Interviewer: What is the target?

Designer: A Lactobacillus protein containing a BppU N-terminal domain, possibly shown here as just one domain of the whole. The binder is a nanobody, and both chains are numbered straight through from their first residue.
Target sequence: MINRIILDLSKKNNSLNEIIRLRQGENNSTEIQATVTANNQVYDLGGSAVELHMKKPDYEVYVEKATINNNEIICKLTSDAVKFAGKATAYFQITNKNSVVTTEDFKLDILPALNPVKKKDPNEPQPIDLQILK
Starting nanobody: QVQLQESGGGLVQAGGSLRLSCAASGNGLRGAVMGWYRQAPGKEREFVASILRLGTTFYADSVKGRFTISRDNAKNTVYLQMNSLKPEDTAVYYCAVTRPEFGDDDGPETYWGQGTQVTVSS

A model of the two together, with the target as the first chain:
Amino acid sequence: MINRIILDLSKKNNSLNEIIRLRQGENNSTEIQATVTANNQVYDLGGSAVELHMKKPDYEVYVEKATINNNEIICKLTSDAVKFAGKATAYFQITNKNSVVTTEDFKLDILPALNPVKKKDPNEPQPIDLQILK
Amino acid sequence: QVQLQESGGGLVQAGGSLRLSCAASGNGLRGAVMGWYRQAPGKEREFVASILRLGTTFYADSVKGRFTISRDNAKNTVYLQMNSLKPEDTAVYYCAVTRPEFGDDDGPETYWGQGTQVTVSS
């Protein structure tokens, strides 16, 4: 499933991008194709490296490599990115020798699976899954 | 706030090696870009190398093949291995950490170390 979005660097613009919806635990089945703009012009990604930065529903920041194809950012979301159900916020970090810039935020809505994967923290007590009791 | 602690500078003969270290502390460092800049007397600060969270690196042409940047994400520490040093590498070397922020209207913020002197004698 391909989600095409337009992301501006100025962050002063209100984005009307649709919320990207997917199911918890999916792997490489959801793809983001992003065009980056600045000053009403397509931003040139040449010579850059791109990372997805995502605040997951458990509030941990997740970082994943993205690629560039035909001056678009291509990002296939792995199961680690969508491990927990809920709302997530993300942006792309675009880096080269001369600069580090970030796009405006876009939103994801991660739908619950029947057997949700819990947050992995080796020191965290294991919670009881109360979703089954409802 | 981000605090940076640099070490490893000093005096070395041409052809020698040094290893710089910079330990970062503070919030929001997980996605940070870490790097090194240098400034010789009477010159502008110039880019040396940077490394992204996932290990992608960039180098200035003048140091490519001689310098190697690396990071330890568990310690929030960036390293610069400088080999085959030349007198023109003489400068104050500054650690730089650029912290990305969600919802920040001003974009990523860069924090600078105090600098460590590297002197390469001929």
């Amino acid at each position: 499933m391909i989600n095409r979005i337009i992301l501006d660097l100025s962050k002063k613009n209100n984005s009307l991008n649709e919320i990207i919806r997917l199911r918890q635990g999916e792997n490489n089945s959801t793809e983001i194709q992003a065009t980056v703009t600045a000053n009403n012009q397509v931003y040139d990604l040449g010579g850059s490296a791109v990372e997805l930065h995502m605040k997951k529903p458990d509030y941990e920041v997740y970082v994943e490599k993205a690629t560039i194809n035909n001056n678009e950012i291509i990002c296939k979301l792995t199961s680690d990115a969508v491990k927990f159900a809920g709302k997530a916020t993300a942006y792309f970090q675009i880096t080269n020798k001369n600069s580090v810039v970030t796009t405006e935020d876009f939103k994801l809505d991660i739908l619950p699976a029947l057997n949700p994967v819990k947050k992995k923290d080796p020191n965290e007590p294991q919670p009881i899954d109360l979703q089954i009791l409802k | 706030q981000v605090q940076l602690q640099e070490s490893g500078g000093g005096l070395v003969q041409a052809g020698g090696s040094l290893r710089l270290s910079c330990a970062a502390s503070g919030n929001g460092l997980r996605g940070a870009v870490m790097g090194w800049y240098r400034q010789a007397p009477g010159k502008e600060r110039e880019f040396v190398a940077s490394i992204l969270r996932l290990g992608t690196t960039f180098y200035a042409d003048s140091v490519k093949g001689r310098f190697t940047i690396s990071r330890d994400n568990a310690k929030n520490t960036v390293y610069l291995q400088m080999n085959s040093l030349k007198p023109e590498d003489t400068a104050v070397y500054y650690c730089a950490v650029t912290r990305p922020e969600f919802g920040d209207d001003d974009g990523p913020e860069t924090y600078w170390g105090q600098g460590t002197q590297v002197t390469v004698s001929s």

Interviewer: Where does the nanobody sit, and how do we know?

Designer: We don't know, strictly: the structures are modelled, and the effects on binding are computer estimates, not measurements. In the model it covers a mostly stranded face of the target. Near target A49, E51, V63 and T95 to K97 it uses CDR2, with L52, L54 and F58. Near target H53 to K55, Y91 and V100 to D105 it uses CDR3, with P100, F102, G103 and P108. CDR1 adds R30 at target V61 and V33 at target V100.

Interviewer: The first mutant carries L52→Y, F58→S and G103→P. How does it do?

Designer: It scores far below the starting nanobody, which stays the working design. L52 packs on target E51 and T95, F58 on target A49, T95, N96 and K97, and the backbone of G103 hydrogen-bonds to target D105. The mutant's pose is too uncertain to read new contacts from. The small, polar S58 probably cannot replace an aromatic ring, but three mutations came together, so none can be blamed alone.

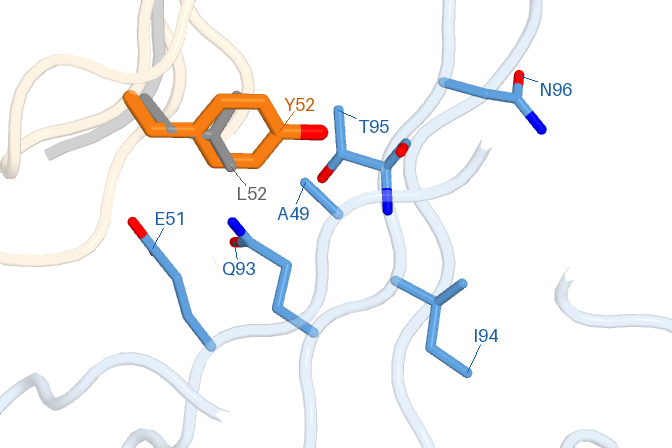
L52→Y laid onto the earlier design's pose, with the old side chain gray, the new one orange, and target A49, E51, Q93, I94, T95 and N96 blue. Throughout, dashed lines are the polar contacts of just the one model drawn; the discussion ignores those that don't recur across predictions.

Interviewer: Next is a single mutation, F58→Y. What does it do?

Designer: Predicted affinity is far lower, so F58 stays. It is the same ring plus a hydroxyl, yet the model no longer places the nanobody with confidence. As the only mutation, it carries the whole effect. A likely reason is that the added polar group sits badly where the plain ring packed against target A49 and T95.

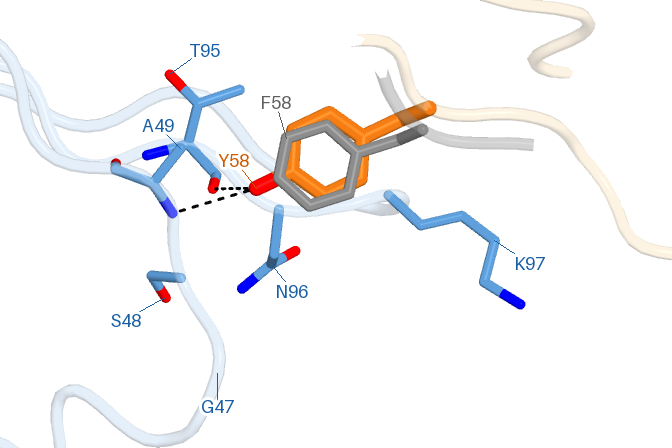
F58→Y, with target G47, S48, A49, T95, N96 and K97.

Interviewer: Then G28→N in CDR1 with D106→E in CDR3?

Designer: This mutant ranks higher and becomes the working design. The contacts don't explain why: neither position steadily touches the target before or after. The gain belongs to the pair, and nothing here divides it.

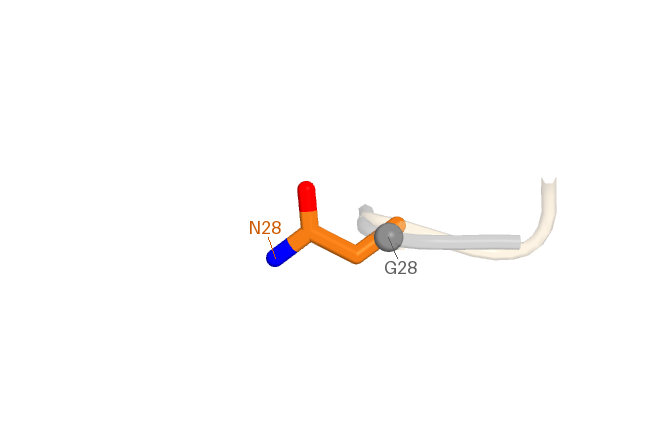
G28→N, with no target residue close enough to be drawn.

Interviewer: On that background, F58→D, P100→L and P108→H go in together. What happens?

Designer: The mutant is predicted to bind far more weakly, and the working design stands. F58 keeps its packing from the start, P100 packs on target Y91 and T102, and P108 on target V100 and V101. No trustworthy pose replaces them. D58 would put a charge where a greasy ring had been, a plausible cause, though the other two mutations may share it.

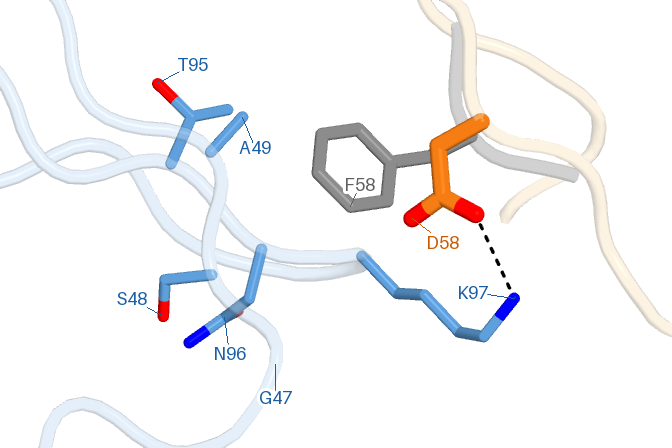
F58→D, with target G47, S48, A49, T95, N96 and K97.

Interviewer: What about V33→M, R53→K and F102→V?

Designer: It ranks far lower and is dropped. V33 packs on target T95 and V100, R53 on target V63, and F102 spreads over target H53, M54, K55, V61, T89, A90 and Y91. The mutant's interface is not confidently modelled, so the contacts cannot say which of the three mutations does the harm.

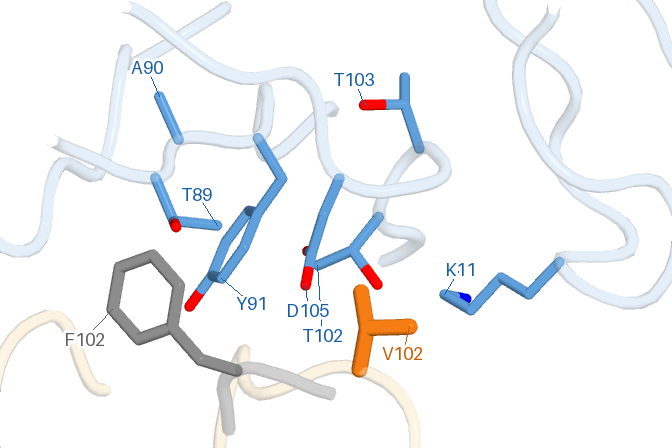
F102→V laid onto the earlier design's pose, with target K11, T89, A90, Y91, T102, T103 and D105.

Interviewer: F102→V returns in the next mutant, now with D105→E and P108→R in the nanobody. Does the new company matter?

Designer: The result is again far below the working design, which is kept. The nanobody's D105 only grazes target S10 and K11, whereas F102 and P108 both pack broadly. Once more the predicted pose is unreliable. R108 would bring a charge to the apolar side chains of target V100 and V101, which may hurt, but the mutations are not separated.

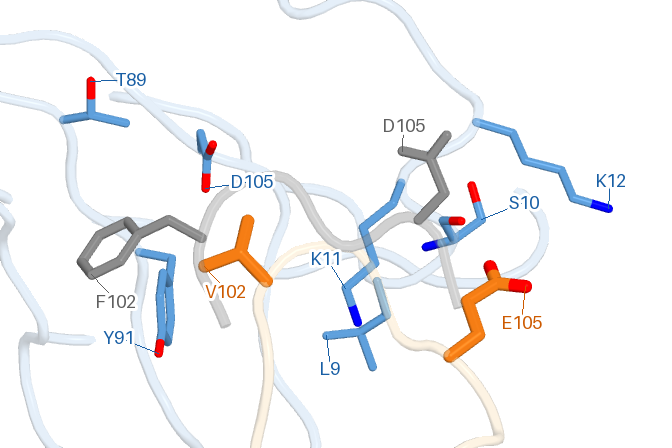
F102→V and D105→E, with target L9, S10, K11, K12, T89, Y91 and D105.

Interviewer: Now P100→R on its own?

Designer: Predicted affinity is higher, and R100 joins the working design. P100 only packed on target Y91 and T102. R100 keeps that packing, and its side chain adds hydrogen bonds to target T102 and to the backbone of target T103, plus a salt bridge with target D105. Those polar links probably outweigh the nearby like charge of target K11. V33 loses target T95 and F102 loses target A90, while P108 gains target T102.

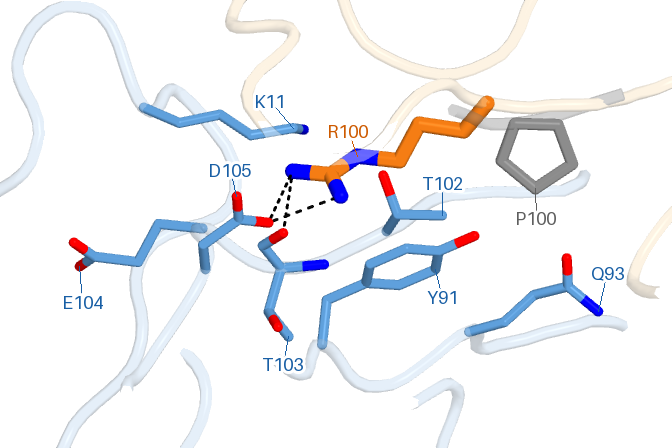
P100→R, with target K11, Y91, Q93, T102, T103, E104 and D105.

Interviewer: The following mutant has N28→S, L54→Y and F58→N. What comes of it?

Designer: It is predicted to bind far more weakly, so the working design is unchanged. N28 merely brushed target V61, and S28 touches nothing steadily. L54 had a backbone hydrogen bond to target E51 and packed on target E51, V63, E64 and K65; Y54 keeps only V63, adding a side-chain hydrogen bond to its backbone. N58 retains target K97 alone. Swapping greasy side chains for more polar ones likely costs packing, though L54→Y and F58→N cannot be told apart.

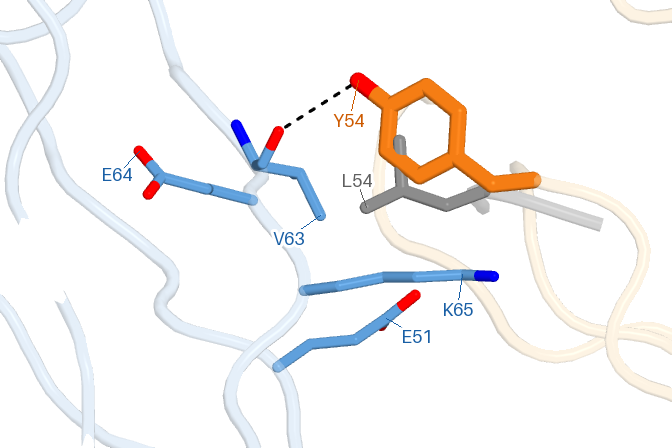
L54→Y, with target E51, V63, E64 and K65.

Interviewer: What if R100→Y is paired with D104→N in the nanobody?

Designer: The score barely moves, so the working design is retained. Y100 gives up the hydrogen bonds and salt bridge but packs on target K11, Y91 and T102. N104 brushes target K11 just as D104 did. V33 regains target T95, while F102 regains target A90 but loses H53 and V61. Aromatic packing may make up for the lost polar links.

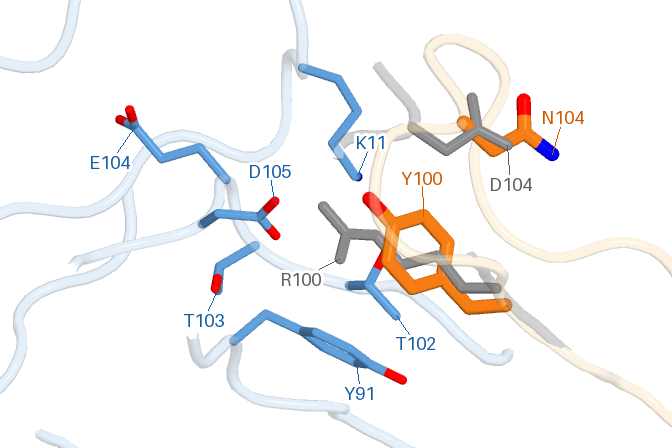
R100→Y and D104→N, with target K11, Y91, T102, T103, E104 and D105.

Interviewer: And D105→E alone in the nanobody?

Designer: No real change in predicted affinity, and the mutation is not carried forward. D105 lightly touches target S10, K11 and K12; E105 lightly touches only K11. The acidic charge is the same and the contact was slight to begin with, which fits a flat result.

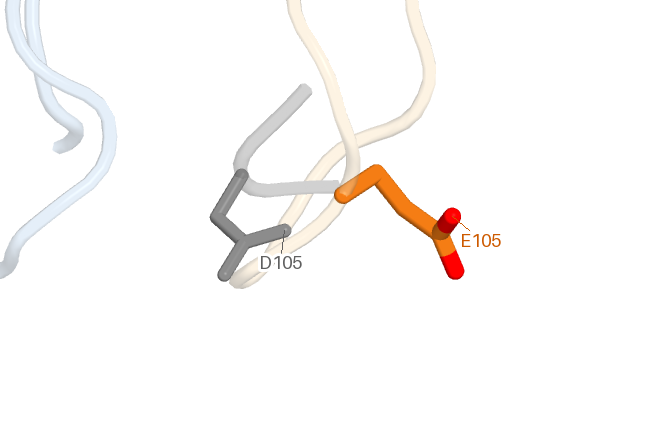
D105→E, with the old binder laid onto the new pose and no target residue close enough to be drawn.

Interviewer: Next, N28→G, R100→K and E106→D go in together. How does that compare?

Designer: It ranks level with the working design, which stays. G28 loses a faint touch on target V61, and D106 gains one on target K11. K100 still packs on target Y91 and T102 but lacks R100's hydrogen bonds and salt bridge, and V33 recovers target T95. The contacts don't settle why the losses cost so little.

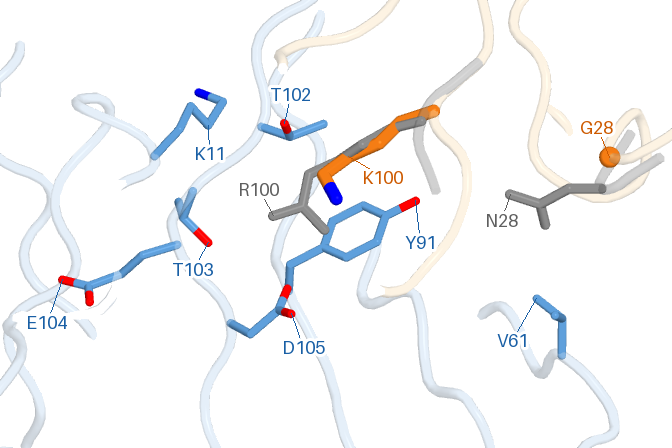
R100→K and N28→G, with target K11, V61, Y91, T102, T103, E104 and D105.

Interviewer: Then R30→Y, F102→G and D105→N, all in the nanobody?

Designer: Predicted binding is about equal, and the working design is kept. Y30 trades a side-chain hydrogen bond to the backbone of target V61 for packing on target V61, Y62 and V63. G102 drops F102's whole patch, and G103 loses its backbone hydrogen bond to target D105. N105 packs on target K11, E104 and D105 and hydrogen-bonds to the backbone of D105, while Y59 gains a backbone hydrogen bond to target K97. The new contacts may offset the lost ones.

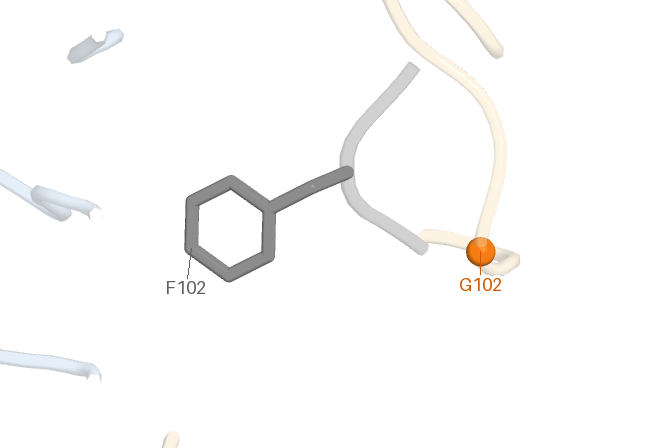
F102→G, with the old binder laid onto the new pose and no target residue close enough to be drawn.

Interviewer: In CDR2, what do L52→F and R53→Y do together?

Designer: The pair scores far below the working design and is rejected. The contacts would not suggest it: F52 keeps target E51 and T95 and adds A49 and V50, and Y53 keeps target V63 while gaining a backbone hydrogen bond to E51. The bulkier ring at 52 may fit poorly, but this mutant alone cannot show that.

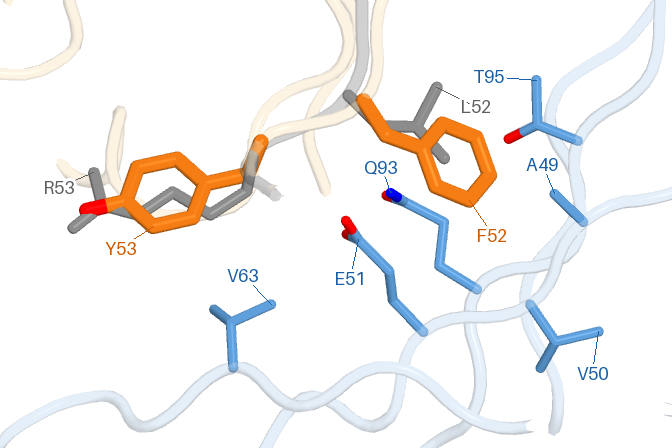
L52→F and R53→Y, with target A49, V50, E51, V63, Q93 and T95.

Interviewer: R53→Y comes back with R30→S and R99→G. What now?

Designer: This mutant is predicted to bind more tightly and becomes the working design. S30 still packs on target V61 without R30's hydrogen bond. Y53 again packs on target V63, with the backbone bond to E51. Position 99 touches nothing steadily either way. V33 regains target T95, L52 adds A49, and Y59 gains a backbone hydrogen bond to K97. This added contact may help, but the credit is shared among three mutations.

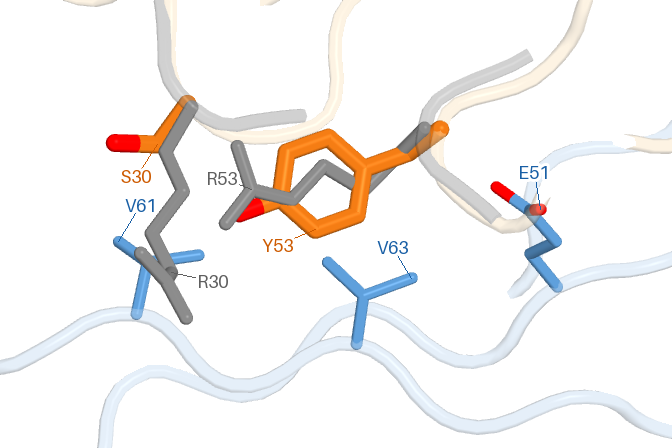
R53→Y and R30→S, with target E51, V61 and V63.

Interviewer: On top of that, V33→S, L52→F and L54→K?

Designer: Predicted affinity is far lower, so the working design stands. S33 only skims target Q93 and V100. F52 gains target V50, K54 keeps all of L54's contacts, and Y59 loses its bond to K97. K54 puts a charge where a greasy side chain packed, one possible cause among three mutations.

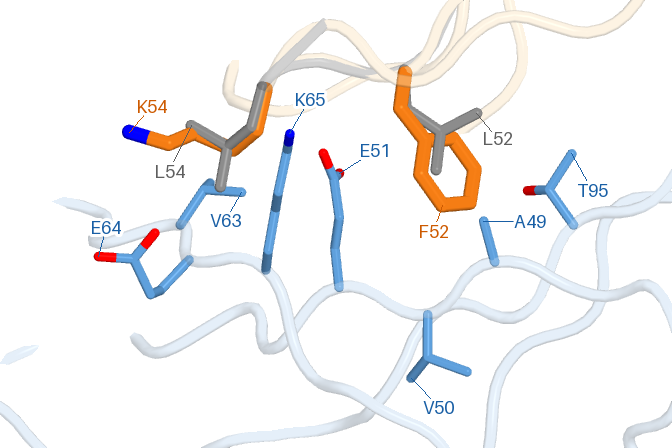
L52→F and L54→K, with target A49, V50, E51, V63, E64, K65 and T95.

Interviewer: So which design finishes on top?

Designer: The one carrying R30→S, R53→Y and R99→G, on top of G28→N, D106→E and P100→R. It ranks far higher than the starting nanobody, and its interface is confidently modelled.
Final nanobody: QVQLQESGGGLVQAGGSLRLSCAASGNNLSGAVMGWYRQAPGKEREFVASILYLGTTFYADSVKGRFTISRDNAKNTVYLQMNSLKPEDTAVYYCAVTGREFGDDEGPETYWGQGTQVTVSS

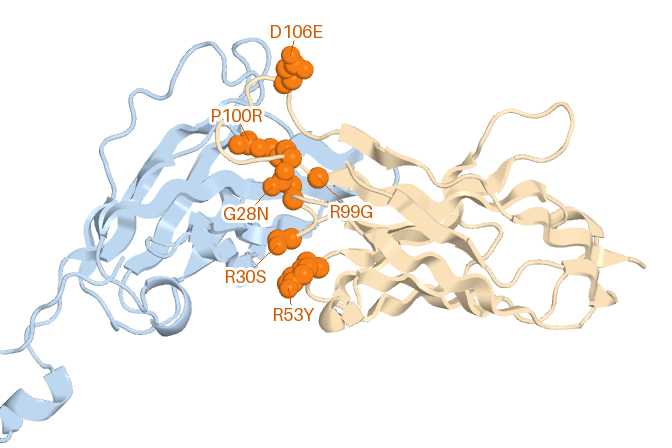
The whole final complex, target pale blue and nanobody pale orange, with the side chains that differ from the start as orange spheres.

Interviewer: What does this target want from a binder?

Designer: The predictions favor a greasy CDR2 against target A49, E51, V63 and T95. Position 58 wants a plain phenylalanine: tyrosine alone is enough to spoil it, and every mutant with a polar residue there also falls far behind. Leucine looks best at 52 and 54, since every mutant replacing either does badly, though always in company. Position 53 accepts tyrosine in the final design, so L52→F is the likelier culprit where those two met.

In CDR3, position 100 favors a side chain that reaches target Y91 and T102. Arginine is the clear gain over proline; tyrosine and lysine look comparable, though tested alongside other mutations. Keep V33 and P108, whose replacements appear only in failing groups. F102 is less certain: valine sits in two poor mutants, yet glycine is tolerated in one with compensating changes. The nanobody's D105 leaves room to vary. Above all, avoid placing polar or charged groups where F58 packs, and don't trust a longer contact list by itself: F52 gains contacts in mutants that rank far lower.